The target was a ribosomal protein eL8/eL30/eS12/Gadd45 domain-containing protein from the Terrabacteria group.

Target sequence: MNNLGLAYRARKLTYGTTNVIKSIRDGSAKLIIIARDASDNTKKKITDKCKYYDIPFKIEFISAEISNAIGKKNIMVVSILDSGFKEMLL

Starting minibinder sequence: SITREEIANQISFAINFIDEALRRRRRRRETGTTTGTTDDDDLRAIRSVLAYLIDLIYEYLSA

Predicted complex (target, then binder):
């Protein structure tokens, strides 16, 4: 969780379904993290995009943990935009 | 507003981040692997963490 907050503050994280999908499509996404308590529809939508564009993903944490780490509310999905931060979060 | 305790926590987190990046670099040099991050990837990530810490300190001093 600490490295998730660092990634956000270092401007190496974007969040929310729209922003995450954009980062997958444009190739800036290095790792996608999806909350365990995200809806099945959200999980399927994001993981289908990850598989199509060959972007690694993991389903880990709950929304409250992710949201607290970055100082936001109701965050279900984030995209890590830097390979160094990706390695810290694997 | 950010507190002294939160600054100390963020600095501690950044030190741990840097230590892990340095351990990855050491492991690459000892094993000769080319998988994972490169030295440049780790240095870039470290630089971005240091830039954040600078911004954090200025935010605290201006509060």
């Amino acid at each position: 969780m600490n490295n998730l907050g660092l990634a956000y503050r270092a401007r190496k994280l974007t969040y929310g379904t729209t922003n995450v999908i954009k980062s997958i499509r444009d190739g800036s996404a290095k790792l996608i993290i999806i909350a365990r308590d995200a809806s099945d529809n959200t999980k399927k939508k994001i993981t289908d995009k990850c598989k199509y564009y060959d972007i690694p993903f993991k389903i880990e944490f709950i929304s409250a943990e992710i949201s607290n780490a970055i100082g936001k509310k109701n965050i279900m999905v984030v995209s890590i935009l830097d390979s160094g931060f990706k390695e810290m979060l694997l | 507003s950010i507190t002294r305790e939160e600054i100390a926590n963020q600095i501690s987190f950044a030190i741990n981040f840097i230590d892990e990046a340095l351990r990855r670099r050491r492991r690459r040099r000892e094993t000769g692997t080319t998988t994972g991050t490169t030295d440049d990837d780790d240095l870039r990530a470290i630089r971005s963490v240091l830039a954040y810490l600078i911004d954090l300190i200025y935010e605290y001093l201006s509060a």

All structures and binding effects described here were computed, and experiments might show something different.

The first step combined D19R and S48A, and the variant was predicted to bind far more tightly than the starting design. In the binder's second helix, S48 had only grazed target A10, K12 and F85, whereas alanine packed against K12. Position 19, in the first helix, had no stable target contact before or after, and binder R24 lost its packing against target M88. Alanine favors helices and suits the aliphatic part of a lysine, while D19R changed the binder's charge, so either mutation could have contributed. Both were carried into the working design.

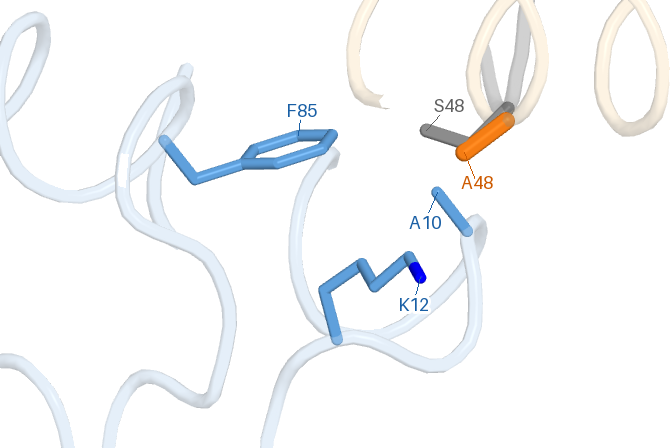
S48A beside target A10, K12 and F85, with the old side chain in gray, the new one in orange and target residues in blue. Here and below, any dashes link polar atoms that lie close in one sampled model; the discussion ignores those that don't recur across predictions.

Next, A21R with A45S scored far below the working design. Binder A21, in the first helix, had lightly touched target M88, and A45, in the second, had rested on target G84 and F85. The variant could not be placed reliably on the target, leaving the share of each mutation unclear, and the pair was discarded.

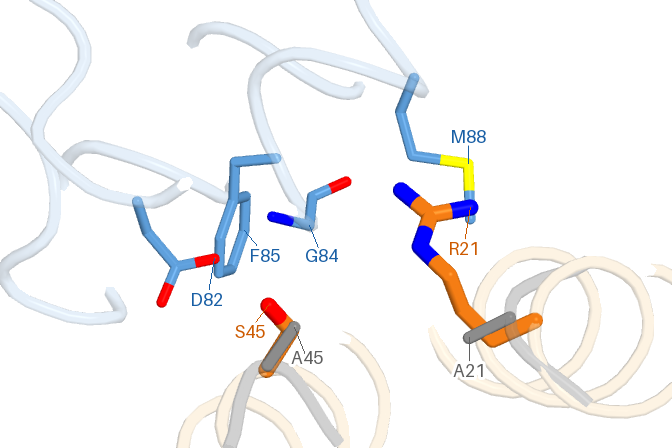
A45S and A21R overlaid on the earlier design's pose, with target D82, G84, F85 and M88.

R44N, in the second helix, was predicted to diminish binding greatly. The arginine had formed a salt bridge with target D82, despite lying near the like charge of target K12. The shorter, neutral asparagine scarcely reached D82. Losing the charge pair may have outweighed any relief from repulsion, although asparagine's lower helix propensity offered another explanation. R44 was retained.

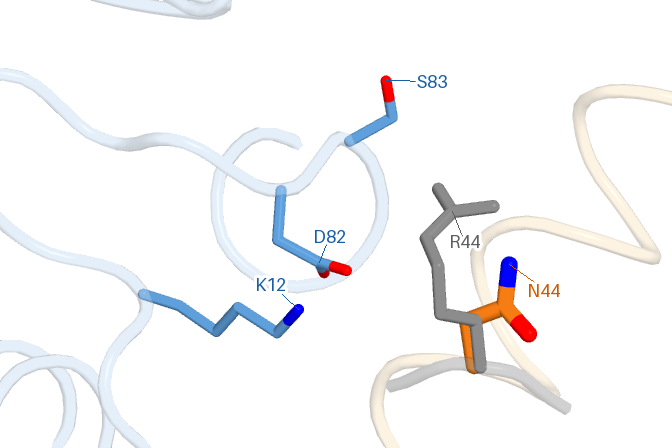
R44N with target K12, D82 and S83.

With R24Y and T35R, predicted binding was sharply reduced. R24, in the binder's first helix, had lain against target E87, which the binder's loop residue T35 only brushed. Removing a positive charge beside this glutamate may have been costly, but no dependable model of the complex emerged to show it. Neither mutation was kept.

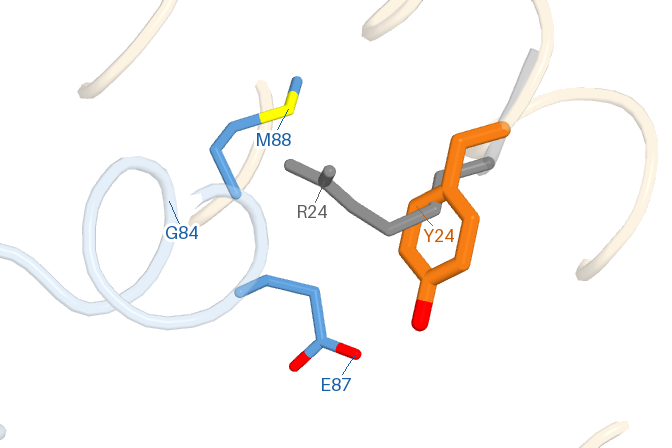
R24Y superimposed on the earlier design's pose, near target G84, E87 and M88.

The variant carrying F17I and G36Y was predicted to bind far more weakly. From the first helix, F17 had covered a hydrophobic patch formed by target L6, F85 and M88, while G36 in the loop had made only glancing contact with target E87. The variant's binding mode was uncertain, and it was dropped. Isoleucine may have covered the patch less well than a flat ring, or the loop may have needed the flexibility of glycine.

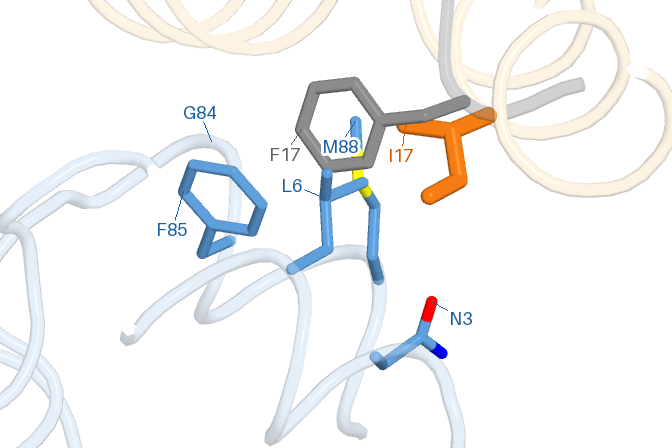
F17I with target N3, L6, G84, F85 and M88.

Y52E scored far below the working design. The tyrosine, in the second helix, had packed against target L6 and R9. Although a glutamate could in principle pair with R9, the prediction yielded no reliable complex. This suggested that the site depended on the ring's broad surface against the leucine and the arginine's long side chain, and Y52 stayed.

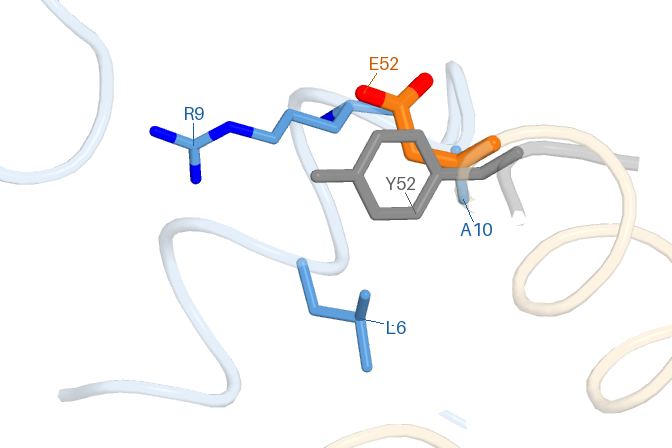
Y52E laid over the earlier design's pose, with target L6, R9 and A10.

A21R was then tested alone and greatly reduced predicted binding. Where the alanine had just reached target M88, arginine left the binder without a well-defined position on the target. The mutation was therefore sufficient to explain the loss in the second step, and the effect of A45S remained open.

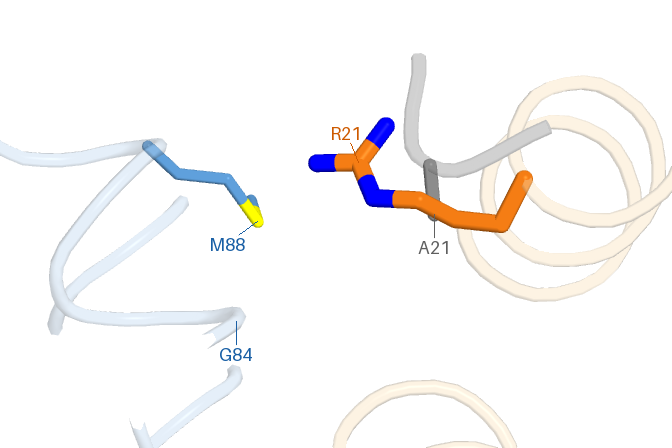
A21R beside target G84 and M88.

At the same position, A21F was also predicted to bind much more weakly. A phenylalanine might have been expected to suit the neighboring target M88, yet no trustworthy bound arrangement was found. Since a charged and a hydrophobic replacement fared alike, size seemed the likelier problem, and the small alanine was kept.

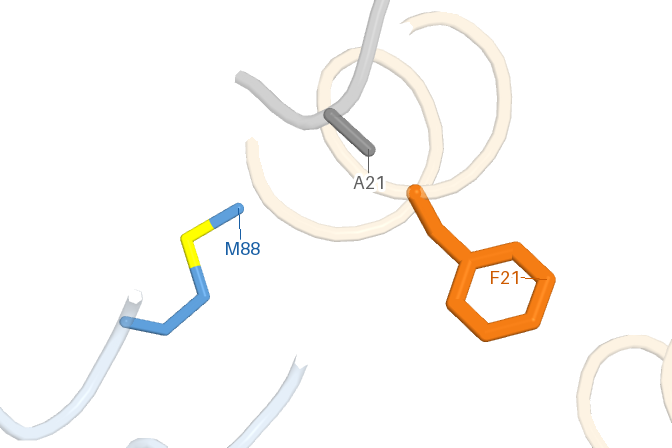
A21F next to target M88.

F17Y was predicted to diminish binding severely. It added only a hydroxyl to the ring that had sat on target L6, F85 and M88, but the complex could no longer be modelled with confidence. Burying a polar group without a partner is costly, and the result suggested a snug, nonpolar site best matched by the existing phenylalanine.

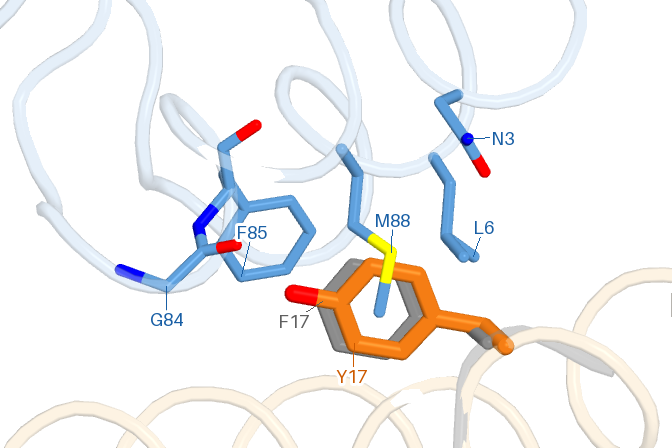
F17Y overlaid on the earlier design's pose, among target N3, L6, G84, F85 and M88.

The loop mutation T37K scored below the working design. Threonine had packed against target E87, whereas lysine made no lasting contact with the target despite its complementary charge. Binder R24 regained its packing against target M88, apparently without making up the difference. The compact threonine may have settled against this surface more readily than a long, mobile lysine, and it was retained.

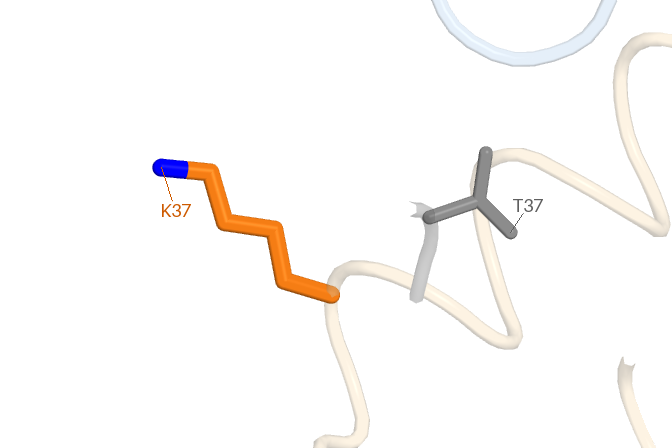
T37K with the old binder laid onto the new pose and no target residue close enough to be drawn.

Together, F13I and A45S were predicted to boost binding. In the first helix, F13 had packed against target N2 in the working design, and isoleucine reached both N2 and L6. At position 45, alanine's packing against target G84 and F85 gave way to hydrogen bonds from serine to target D82 and the backbone of G84. The salt bridge between binder R44 and target D82 disappeared, so it was dispensable here, perhaps because serine now supplied a polar partner. The contributions of the two mutations were not separated, and both entered the working design.

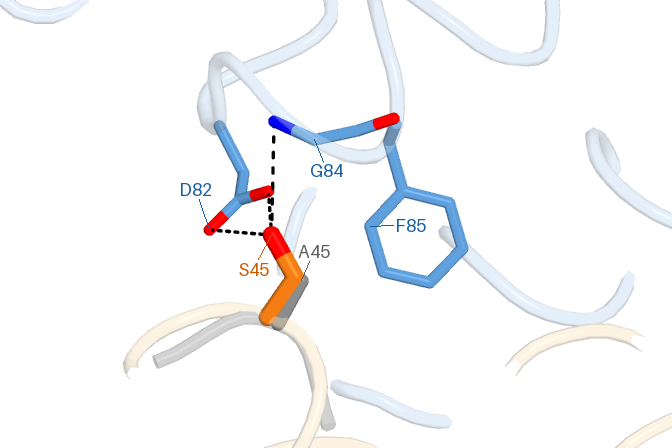
A45S with target D82, G84 and F85.

R24Y paired with A48W scored far below this new working design. Y24 kept the packing against target E87 and added a hydrogen bond to it, while W48 lay on target R9 and A10 in place of alanine's contact with K12. Binder F17 and A21 gained contacts with target N3 and M88, respectively. However, binder E20 left M88, and S45 exchanged its hydrogen bonds for simple packing on target G84. The larger rings may have shifted the binder away from a better polar fit, and the pair was rejected despite its new contacts.

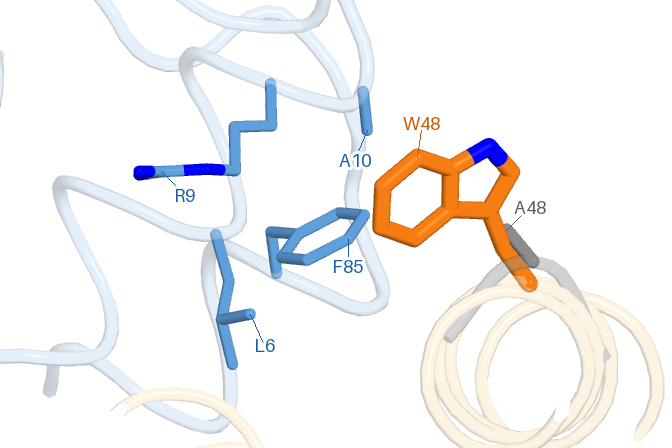
A48W with target L6, R9, A10 and F85, the old binder being laid onto the new pose.

Predicted binding was greatly reduced by I13T with G36H. Threonine preserved the contacts with target N2 and L6, while histidine lost the loop glycine's faint contact with target E87. Binder Q10 gained packing against target R9, and binder R24 a hydrogen bond to the backbone of target G84, but T37 and A48 parted from target E87 and K12. A changed loop shape or a more polar position 13 could have been responsible, and neither mutation was adopted.

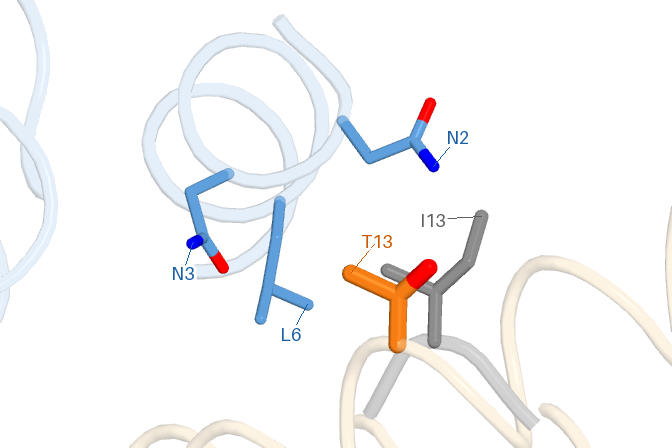
I13T beside target N2, N3 and L6.

The combination of F17Q and A48E was predicted to bind far more weakly. F17 had been seated on target L6, G84, F85 and M88, and A48 against target K12, but the variant found no convincing placement. Any attraction between glutamate and K12 failed to rescue it. The loss was consistent with a need for phenylalanine at position 17, although A48E could also have contributed, and both were set aside.

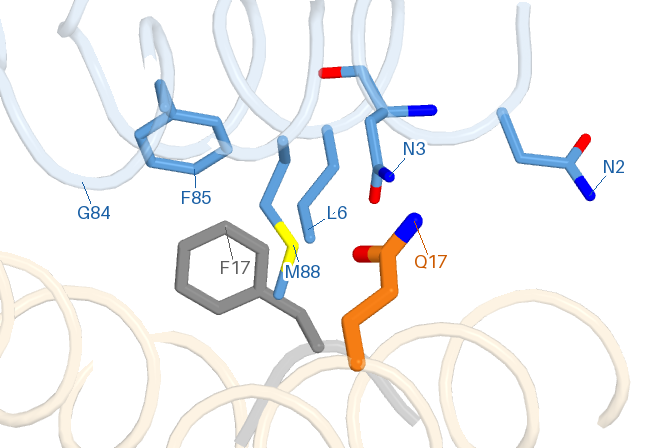
F17Q superimposed on the earlier design's pose, with target N2, N3, L6, G84, F85 and M88.

R44P was predicted to diminish binding sharply. By this stage the arginine only grazed target D82, and proline made similarly slight contact with target K12 and D82. The larger changes lay nearby: binder S45 lost its hydrogen bonds and packed on target G84 and F85 instead, and binder T37 came away from target E87. Proline lacks a backbone amide hydrogen and may have distorted the second helix. Since asparagine is also a poor helix former, a structural role for the retained R44 would fit both results.

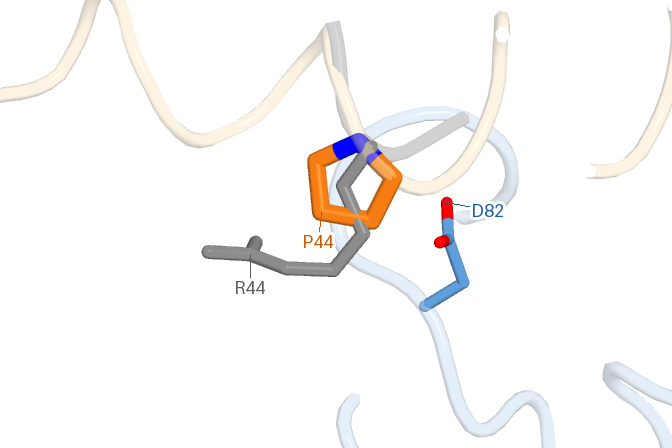
R44P near target D82.

With I13T and T35K, predicted binding was essentially unchanged, and the working design stayed as it was. Threonine again contacted target N2 and L6, while lysine lost the marginal contact that binder T35 had made with target E87. Because I13T was tolerated here, G36H became the likelier cause of the earlier loss, although compensation by T35K could not be excluded.

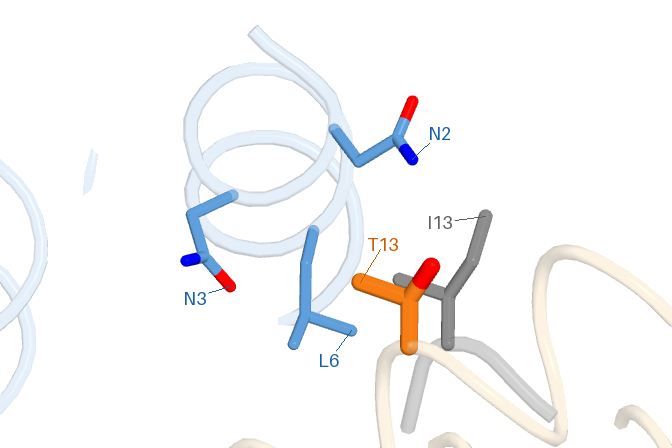
I13T with target N2, N3 and L6.

I7V improved predicted binding and was carried forward. Neither side chain at this first-helix position made a persistent contact with the target, but binder Q10, about a helical turn away, gained packing against target R9. Trimming the side chain may have subtly adjusted how the helix sat, though direct contacts did not explain the gain.

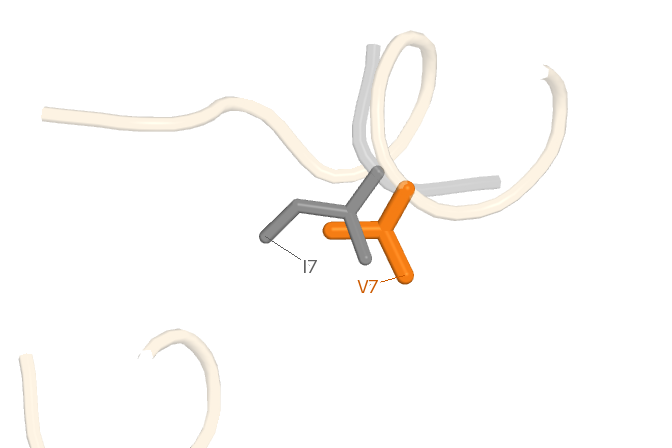
I7V, with no target residue near enough to be drawn.

On this updated background, A21R scored far below the working design and was not kept. The alanine now had no consistent target contact, yet arginine once more prevented a reliable prediction of the complex. A position can evidently be constrained without touching the target, perhaps because a larger side chain would crowd the interface.

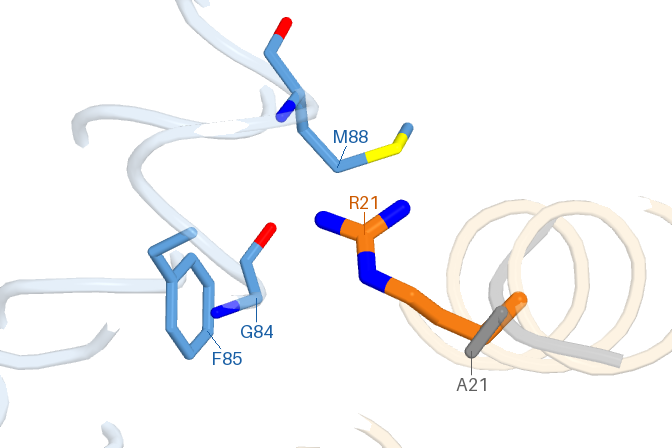
A21R overlaid on the earlier design's pose, with target G84, F85 and M88.

A21R combined with D55E was likewise predicted to bind much more weakly. Neither A21 nor D55, in the second helix, had steadily engaged the target, and the variant's placement was unresolved. A21R alone sufficed for such a loss, so little could be learned about D55E except that it did not offset it. Both were discarded.

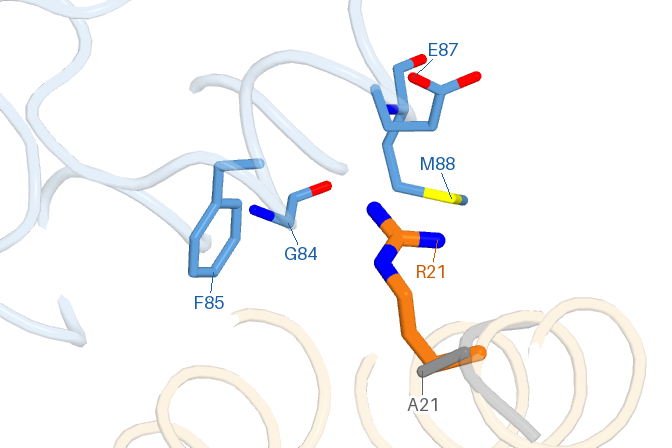
A21R laid over the earlier design's pose, with target G84, F85, E87 and M88.

The best design overall carried I7V, F13I, D19R, A45S and S48A. It was predicted to bind far more tightly than the starting design, and its interface was modelled with confidence.

Final sequence: SITREEVANQISIAINFIREALRRRRRRRETGTTTGTTDDDDLRSIRAVLAYLIDLIYEYLSA

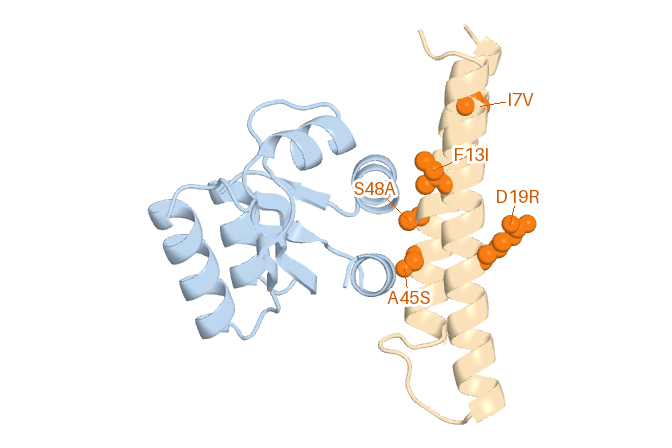
The whole final complex, with the target in pale blue, the binder in pale orange and side chains that differ from the start as orange spheres.

Taken together, the predictions favored a binder that covered the target's hydrophobic L6, F85 and M88 with closely fitting side chains. Binder F17 was central, and every variant that replaced it fared much worse, even with tyrosine. It was supported by V49 against target L6 and F85, and by the aromatic Y52, which packed on target L6 and R9 and, like binder Q10, hydrogen-bonded to R9. Position 13 accommodated a branched isoleucine or threonine against target N2 and L6. Small residues were preferred nearby: alanine at 21, alanine at 48 against target K12, and serine at 45 facing target D82 and the G84 backbone, although the latter two were introduced only alongside other mutations. At the rim, binder E20 met target M88, R24 and T37 met target E87, and T37 and D41 met target S83.

The predictions argued against bulk at position 21, polar groups at 17, glutamate at 52, lysine at 37 and poor helix formers at 44. Less certainly, they also disfavored enlarging A48 or replacing G36 or R24. Placing an opposite charge near a charged target residue did not by itself improve predicted binding, which appeared to depend more on a close hydrophobic fit bordered by well-placed hydrogen bonds.